# Tuning a nanobody against a zinc ribbon protein

The target is a zinc ribbon domain-containing protein from Streptomycetaceae.

Target sequence: MPVRYRAACPDCRASFELTPGALRLAIGASRRTTFYSFTCPECGAAVRKPAGERIVELLSGGGVSTLRLHPTTS

Starting nanobody, numbered sequentially along the chain: QVQLQESGGGLEQPGGSLRLSCATSGVDLDTWTMGWYRQAPGKQRELVATFGRGKPIEYADFVEGRFTISRDNAKNTVYLQMNGLRPEDTAVYYCHAALGYPDADIEPHYWGQGTQVTVSS

Predicted complex (target, then binder):
Amino acid sequence: MPVRYRAACPDCRASFELTPGALRLAIGASRRTTFYSFTCPECGAAVRKPAGERIVELLSGGGVSTLRLHPTTS
Amino acid sequence: QVQLQESGGGLEQPGGSLRLSCATSGVDLDTWTMGWYRQAPGKQRELVATFGRGKPIEYADFVEGRFTISRDNAKNTVYLQMNGLRPEDTAVYYCHAALGYPDADIEPHYWGQGTQVTVSS
């Protein structure tokens, strides 16, 4: 079933729905290196925000492309 | 992991009835915002009915008391009982789920594939 993520751009303040393919998730060893990112479809800004455990679950469960910064974690 | 599957659509006569079902998985019907939307050809998708997260059940004005949204937690299913059907109710009806955090930085919204309701003139 298709999922869409409602997000907002901090630069232009537009709200929109993103497909999982429009998002990227990076999972690092700490909260400072765990974040999600997307390009704002309205203004083109690169947006990066911290991802806690709940956000990680929601994004990875929806099939968002995930980069693990520690290769021994799967 | 979240899945929404609509069923129960079909062809009906004016004044007839249909019950739409939305089988859900990965959703908590007690805490999530659930709803039915519809989209007729050439029109924007519009809310039909919604419930969840301590909010009262809301119906669009065009429902005029003819439709009832409900749920069965044991079956993880949301229903839309549609009575007094009219030709203008012809549309694809979509089940919708959202967690409903108003201040969330990013929030998943889930849509079913839709079920066609056709009311002959």

All structures and binding effects here come from computation, not measurement.

## CDR3 along the target's Arg4–Arg6 strand

How would His109 to Val change the binder's predicted engagement with the target? In CDR3, His109 makes a backbone hydrogen bond with target Arg4, packs on Arg6 and hydrogen-bonds to Glu17.

Result: It strengthens modelled engagement, and this candidate becomes the parent, the best design so far and the base for further mutations. Val109 keeps the backbone bond and packs against Arg4, Arg6 and Glu17. Beta-branched valine favors an extended backbone, which probably suits pairing with a target strand.

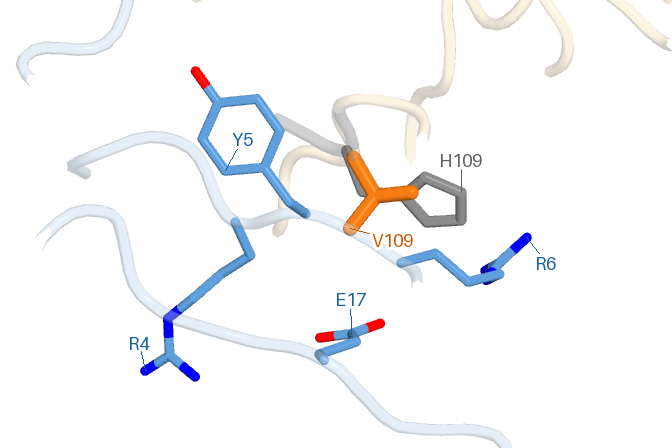
His109 to Val beside target Arg4, Tyr5, Arg6 and Glu17, with the old side chain gray, the new one orange and target residues blue. Here and below, any dashes link polar atoms that lie close in one sampled model; the text follows the consensus of the predictions, so the two can differ.

What does His96 to Trp do to predicted affinity? This CDR3 histidine only grazes target Arg6.

Result: It lowers predicted affinity sharply, so the parent stays. Trp96 also just brushes Arg6, and the contacts do not explain the drop.

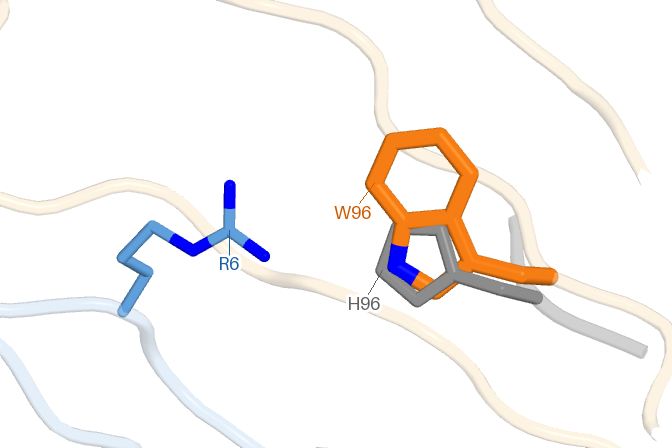
His96 to Trp near target Arg6.

## CDR3 near Arg54 and Lys49

Do His96 to Asp and Tyr101 to Trp together weaken or strengthen the modelled association? His96 skims target Arg6, while Tyr101, also in CDR3, packs on and hydrogen-bonds to helical Arg54.

Result: They weaken it greatly, and the pair is dropped. No reliable binding pose emerges. Both candidates that replace His96 fare badly, but the two mutations here cannot be separated.

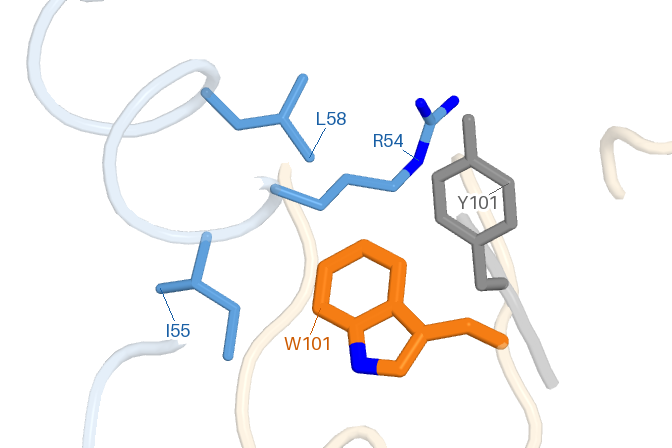
Tyr101 to Trp with target Arg54, Ile55 and Leu58.

Does Asp105 to Val strengthen or weaken the predicted complex? In this parent, Asp105 makes only glancing contact with target Arg6, Ala7, Tyr36 and Lys49.

Result: It weakens the predicted complex and is not kept. Val105 packs on Lys49, but neighboring binder Ile106 loses contact with target Ala7. Valine may nudge that neighbor out of position.

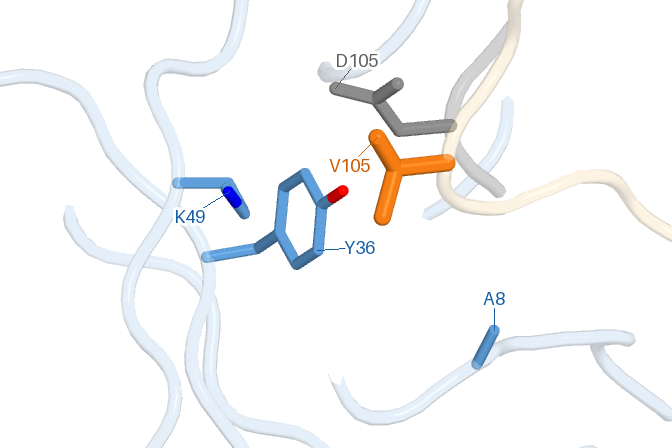
Asp105 to Val near target Ala8, Tyr36 and Lys49.

## Opposite Arg6, and over in CDR1

How would Trp32 to Tyr plus Glu107 to Lys change computed engagement? Trp32, in CDR1, has no consistent target contact. Glu107, in CDR3, forms both a backbone hydrogen bond and a salt bridge with target Arg6.

Result: The pair strengthens computed engagement and becomes the parent. Tyr32 has no stable contact either. Lys107 keeps the backbone bond without the salt bridge, and binder Tyr101 gains packing on target Leu58. The salt bridge appears dispensable, though neither mutation can take sole credit.

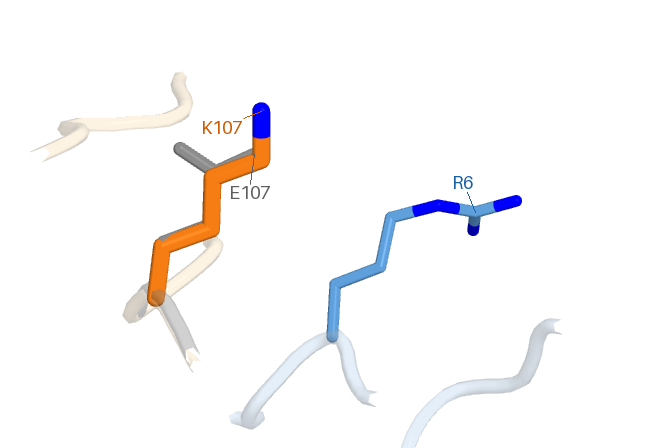
Glu107 to Lys beside target Arg6.

## The hydrophobic pocket and neighboring helix

What does Ile106 to Tyr do to expected affinity? This CDR3 isoleucine nestles among target Tyr5, Ala7, Leu23, Tyr36 and Ile55.

Result: Expected affinity falls steeply, and Ile106 stays. The candidate has no dependable pose. A rigid ring with a polar tip is probably a poor fit for a pocket that accommodates a branched aliphatic side chain.

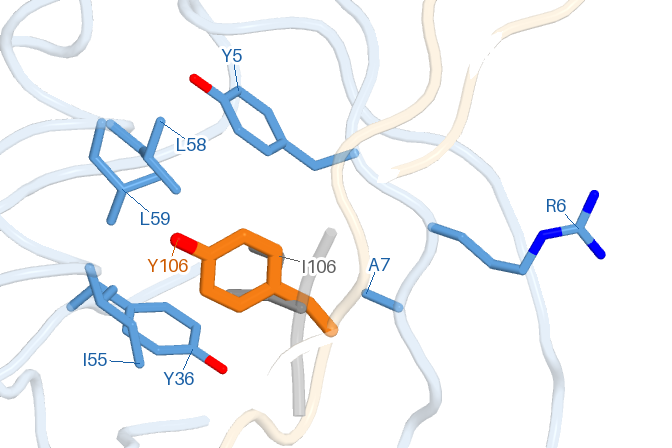
Ile106 to Tyr among target Tyr5, Arg6, Ala7, Tyr36, Ile55, Leu58 and Leu59.

Does Tyr101 to Pro weaken or strengthen the predicted association? Tyr101 now rests on Arg54 and Leu58 of the target helix.

Result: It does neither to any clear degree, and the parent is retained. Pro101 makes no lasting target contact, and the parent's salt bridge between binder Asp105 and target Lys49 disappears. These interactions seem to add little, or something unseen offsets their loss.

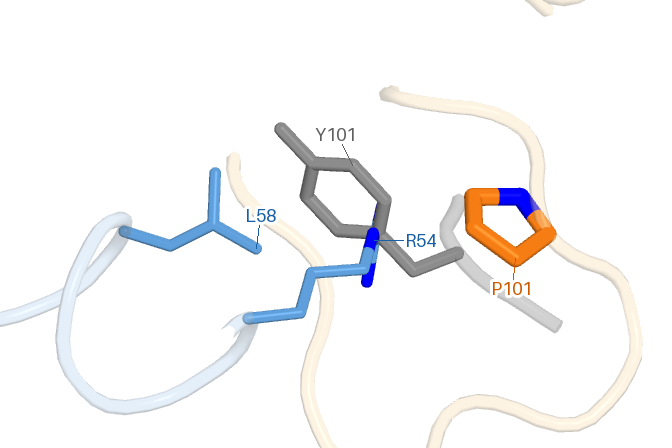
Tyr101 to Pro beside target Arg54 and Leu58.

## Between Arg4 and Glu17

Does Val109 to Tyr strengthen or weaken the modelled complex? Val109 hydrogen-bonds through its backbone to target Arg4 and packs on Arg4 and Glu17.

Result: It weakens the modelled complex severely and is discarded. With no convincing pose to inspect, one possible explanation is that the ring crowds the long target side chains here.

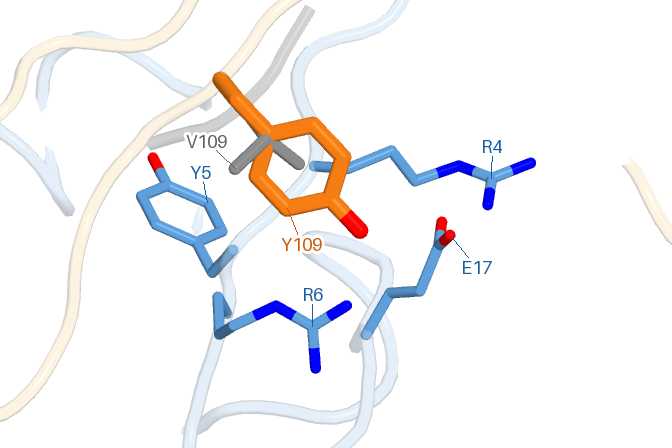
Val109 to Tyr with target Arg4, Tyr5, Arg6 and Glu17.

How would Val109 to His change predicted engagement? This swaps the valine lying against target Arg4 and Glu17 for the starting residue.

Result: It weakens predicted engagement greatly, so valine remains. No pose is predicted with confidence, although histidine made contacts here in the starting design. The parent now carries Tyr32 and Lys107, so the cost of histidine may depend on that background.

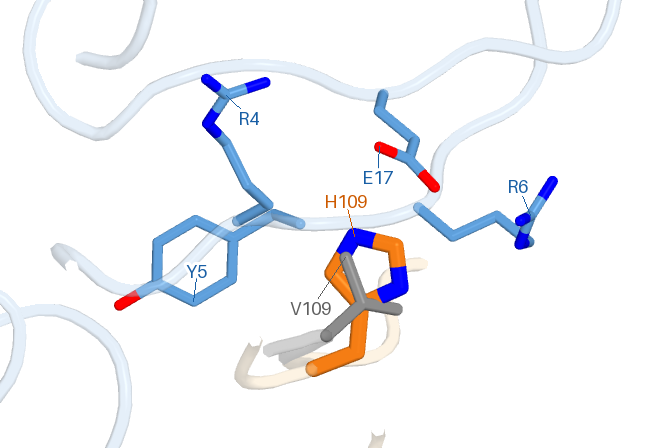
Val109 to His with target Arg4, Tyr5, Arg6 and Glu17.

What does Val109 to Ala do to computed affinity? The mutation trims away the branches of a side chain that packs on target Arg4 and Glu17.

Result: Computed affinity drops a long way, and the parent stands. Ala109 keeps both interactions with Arg4 but leaves Glu17, which gains a hydrogen bond from binder His96. Elsewhere, binder Tyr101 leaves target Leu58, Pro108 leaves Tyr5, and the Asp105–Lys49 salt bridge breaks. Valine's bulk may help seat the whole loop.

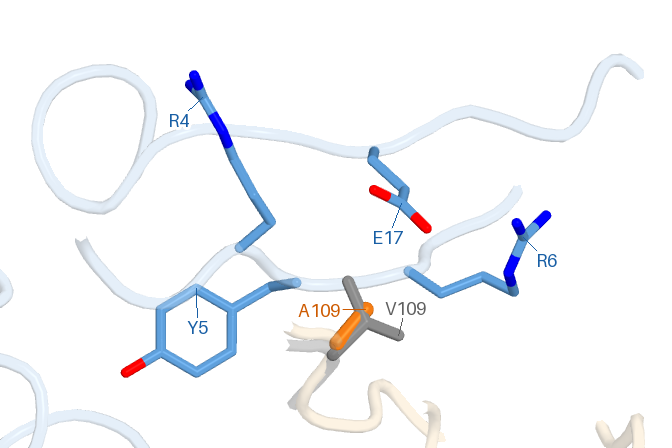
Val109 to Ala with target Arg4, Tyr5, Arg6 and Glu17.

## The target's N-terminus

Does Tyr110 to Met weaken or strengthen the expected association? Tyr110, at the end of CDR3, packs on target Val3.

Result: It weakens the expected association markedly and is set aside. Met110 still touches Val3, but binder Tyr101 loses target Leu58. A flexible chain may brace the loop less well than a flat ring.

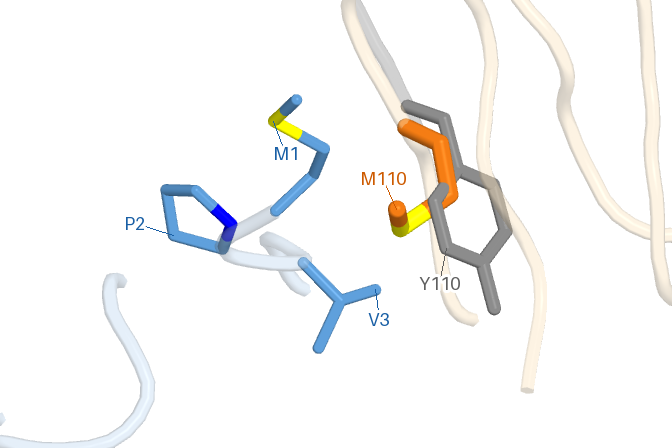
Tyr110 to Met near target Met1, Pro2 and Val3.

Does Tyr110 to Leu strengthen or weaken the computed complex? Here a branched aliphatic side chain replaces the ring on target Val3.

Result: It weakens the computed complex substantially, so tyrosine stays. Leu110 reaches Val3, yet binder Tyr101 again loses target Leu58, and binder Gln113 loses Met1. Hydrophobicity alone seems insufficient; tyrosine's shape or hydroxyl probably matters.

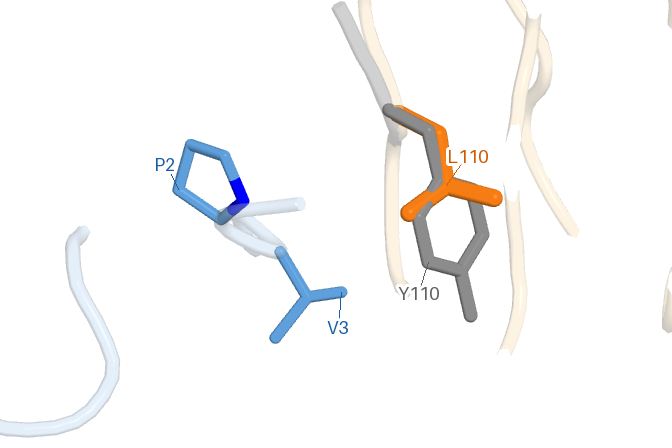
Tyr110 to Leu near target Pro2 and Val3.

## Beside Lys49

How would Asp105 to Pro change modelled engagement? In the current parent, Asp105 packs on target Lys49 and forms a salt bridge with it.

Result: It leaves modelled engagement about the same and is not carried forward. Pro105 only skims target Arg6, Ala7, Ala8 and Tyr36, while binder Tyr101 lets go of Arg54 and Leu58. Since proline is tolerated where valine was not, loop shape may matter more here than charge.

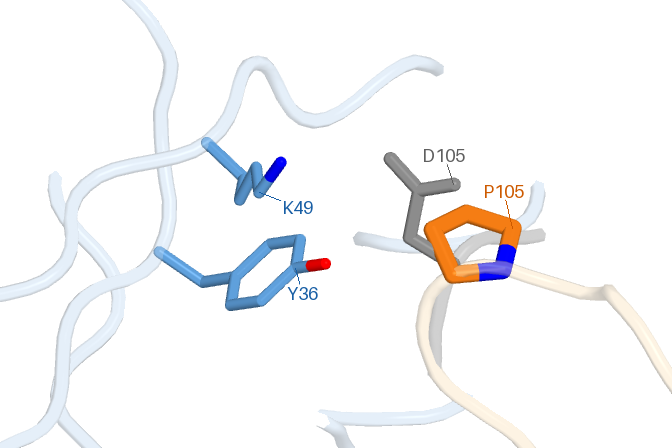
Asp105 to Pro near target Tyr36 and Lys49.

## The paired strand and the pocket

What does Val109 to Ser do to predicted affinity? A small polar residue replaces the valine packed on target Arg4 and Glu17.

Result: It cuts predicted affinity heavily, leaving the parent in place. No trustworthy pose is found. Like alanine, serine lacks valine's nonpolar bulk and strong strand preference, and either could matter.

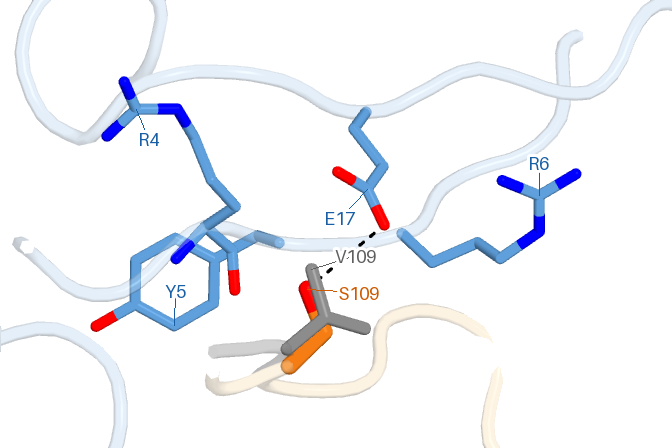
Val109 to Ser with target Arg4, Tyr5, Arg6 and Glu17.

Do Ile106 to Trp and Lys107 to Pro together weaken or strengthen the computed association? Ile106 fills the pocket lined by target Tyr5, Ala7, Leu23, Tyr36 and Ile55, and the Lys107 backbone hydrogen-bonds to Arg6.

Result: They weaken it drastically and are rejected. The candidate finds no reliable pose. Tryptophan may overfill the pocket, and proline has no backbone NH for strand pairing, so either could be responsible.

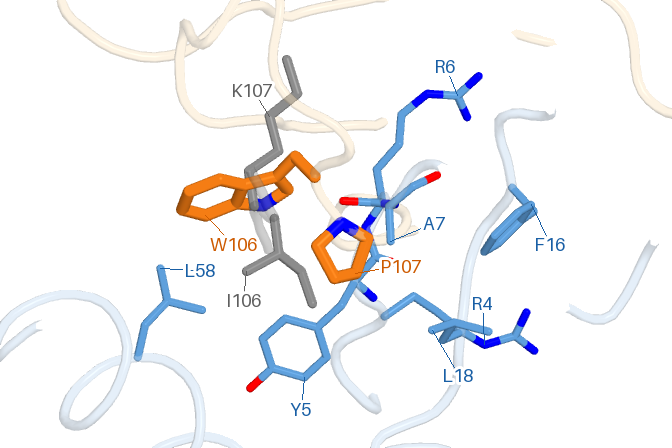
Ile106 to Trp and Lys107 to Pro, overlaid on the parent's pose, with target Arg4, Tyr5, Arg6, Ala7, Phe16, Leu18 and Leu58.

Does Pro108 to Ala strengthen or weaken the predicted complex? Pro108, in CDR3, packs on target Tyr5 and Leu58.

Result: It strengthens the predicted complex greatly, giving a new parent. Ala108 keeps both contacts. Binder Leu99 gains target Leu58 and Ala104 gains Ile55, while Tyr101 leaves Leu58 and Gln113 leaves Met1. Removing proline's ring probably frees the backbone, letting the loop settle against the helix.

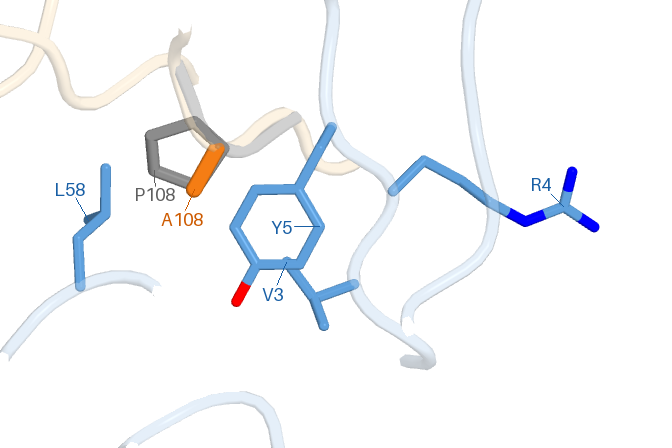
Pro108 to Ala with target Val3, Arg4, Tyr5 and Leu58.

How would Ile106 to Thr plus Ala108 to Ile change expected engagement? Ile106 occupies the hydrophobic pocket, and Ala108 sits against target Tyr5 and Leu58.

Result: Expected engagement is much weaker, and the parent holds. No pose is convincing. Threonine may leave the pocket underfilled and more polar, or isoleucine may crowd position 108; the pair cannot tell us which.

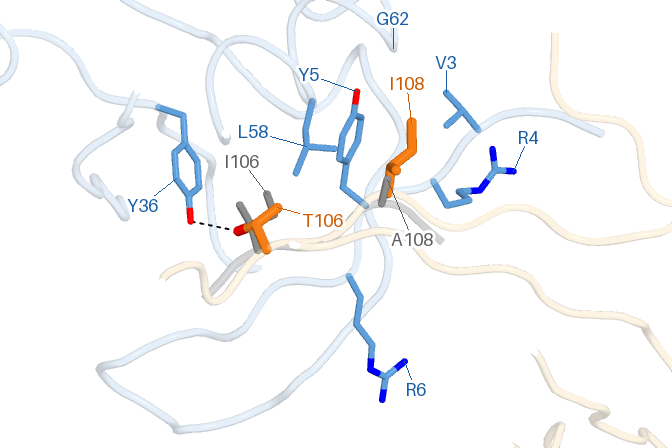
Ile106 to Thr and Ala108 to Ile with target Val3, Arg4, Tyr5, Arg6, Tyr36, Leu58 and Gly62.

## What this target wants

The best design combines Trp32 to Tyr, Glu107 to Lys, Pro108 to Ala and His109 to Val. Its interface is confidently modelled, and it is predicted to bind far better than the starting nanobody.

Final sequence: QVQLQESGGGLEQPGGSLRLSCATSGVDLDTYTMGWYRQAPGKQRELVATFGRGKPIEYADFVEGRFTISRDNAKNTVYLQMNGLRPEDTAVYYCHAALGYPDADIKAVYWGQGTQVTVSS

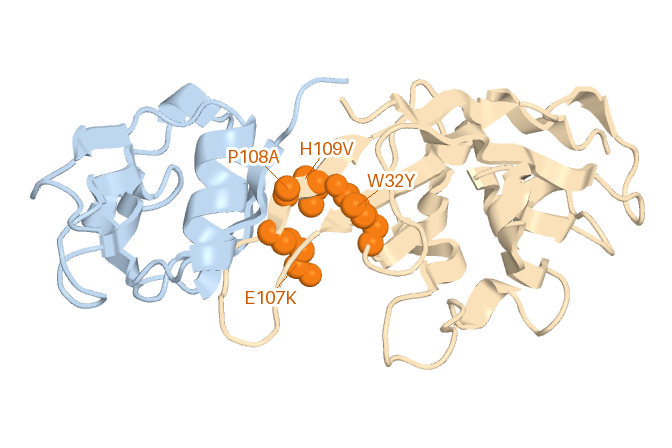
The final complex, with the target pale blue, the binder pale orange and side chains that differ from the start as orange spheres.

The predictions favor a CDR3 that pairs with the target's strand, with backbone hydrogen bonds from binder positions 107 and 109 to Arg6 and Arg4. They favor isoleucine at 106 in the hydrophobic pocket, small alanine at 108 against Tyr5 and Leu58, valine at 109 across Arg4, Arg6 and Glu17, and tyrosine at 110 on Val3. Binder Leu99, Tyr101 and Ala104 cover the target helix, while framework Val2 and Trp111 reach target Met1 and Glu17.

Salt bridges look secondary, and positions 101 and 105 each tolerate proline. The predictions argue against aromatic rings at 106, larger rings or smaller side chains at 109, aliphatic substitutes at 110, and replacing His96, despite how little of the target it touches.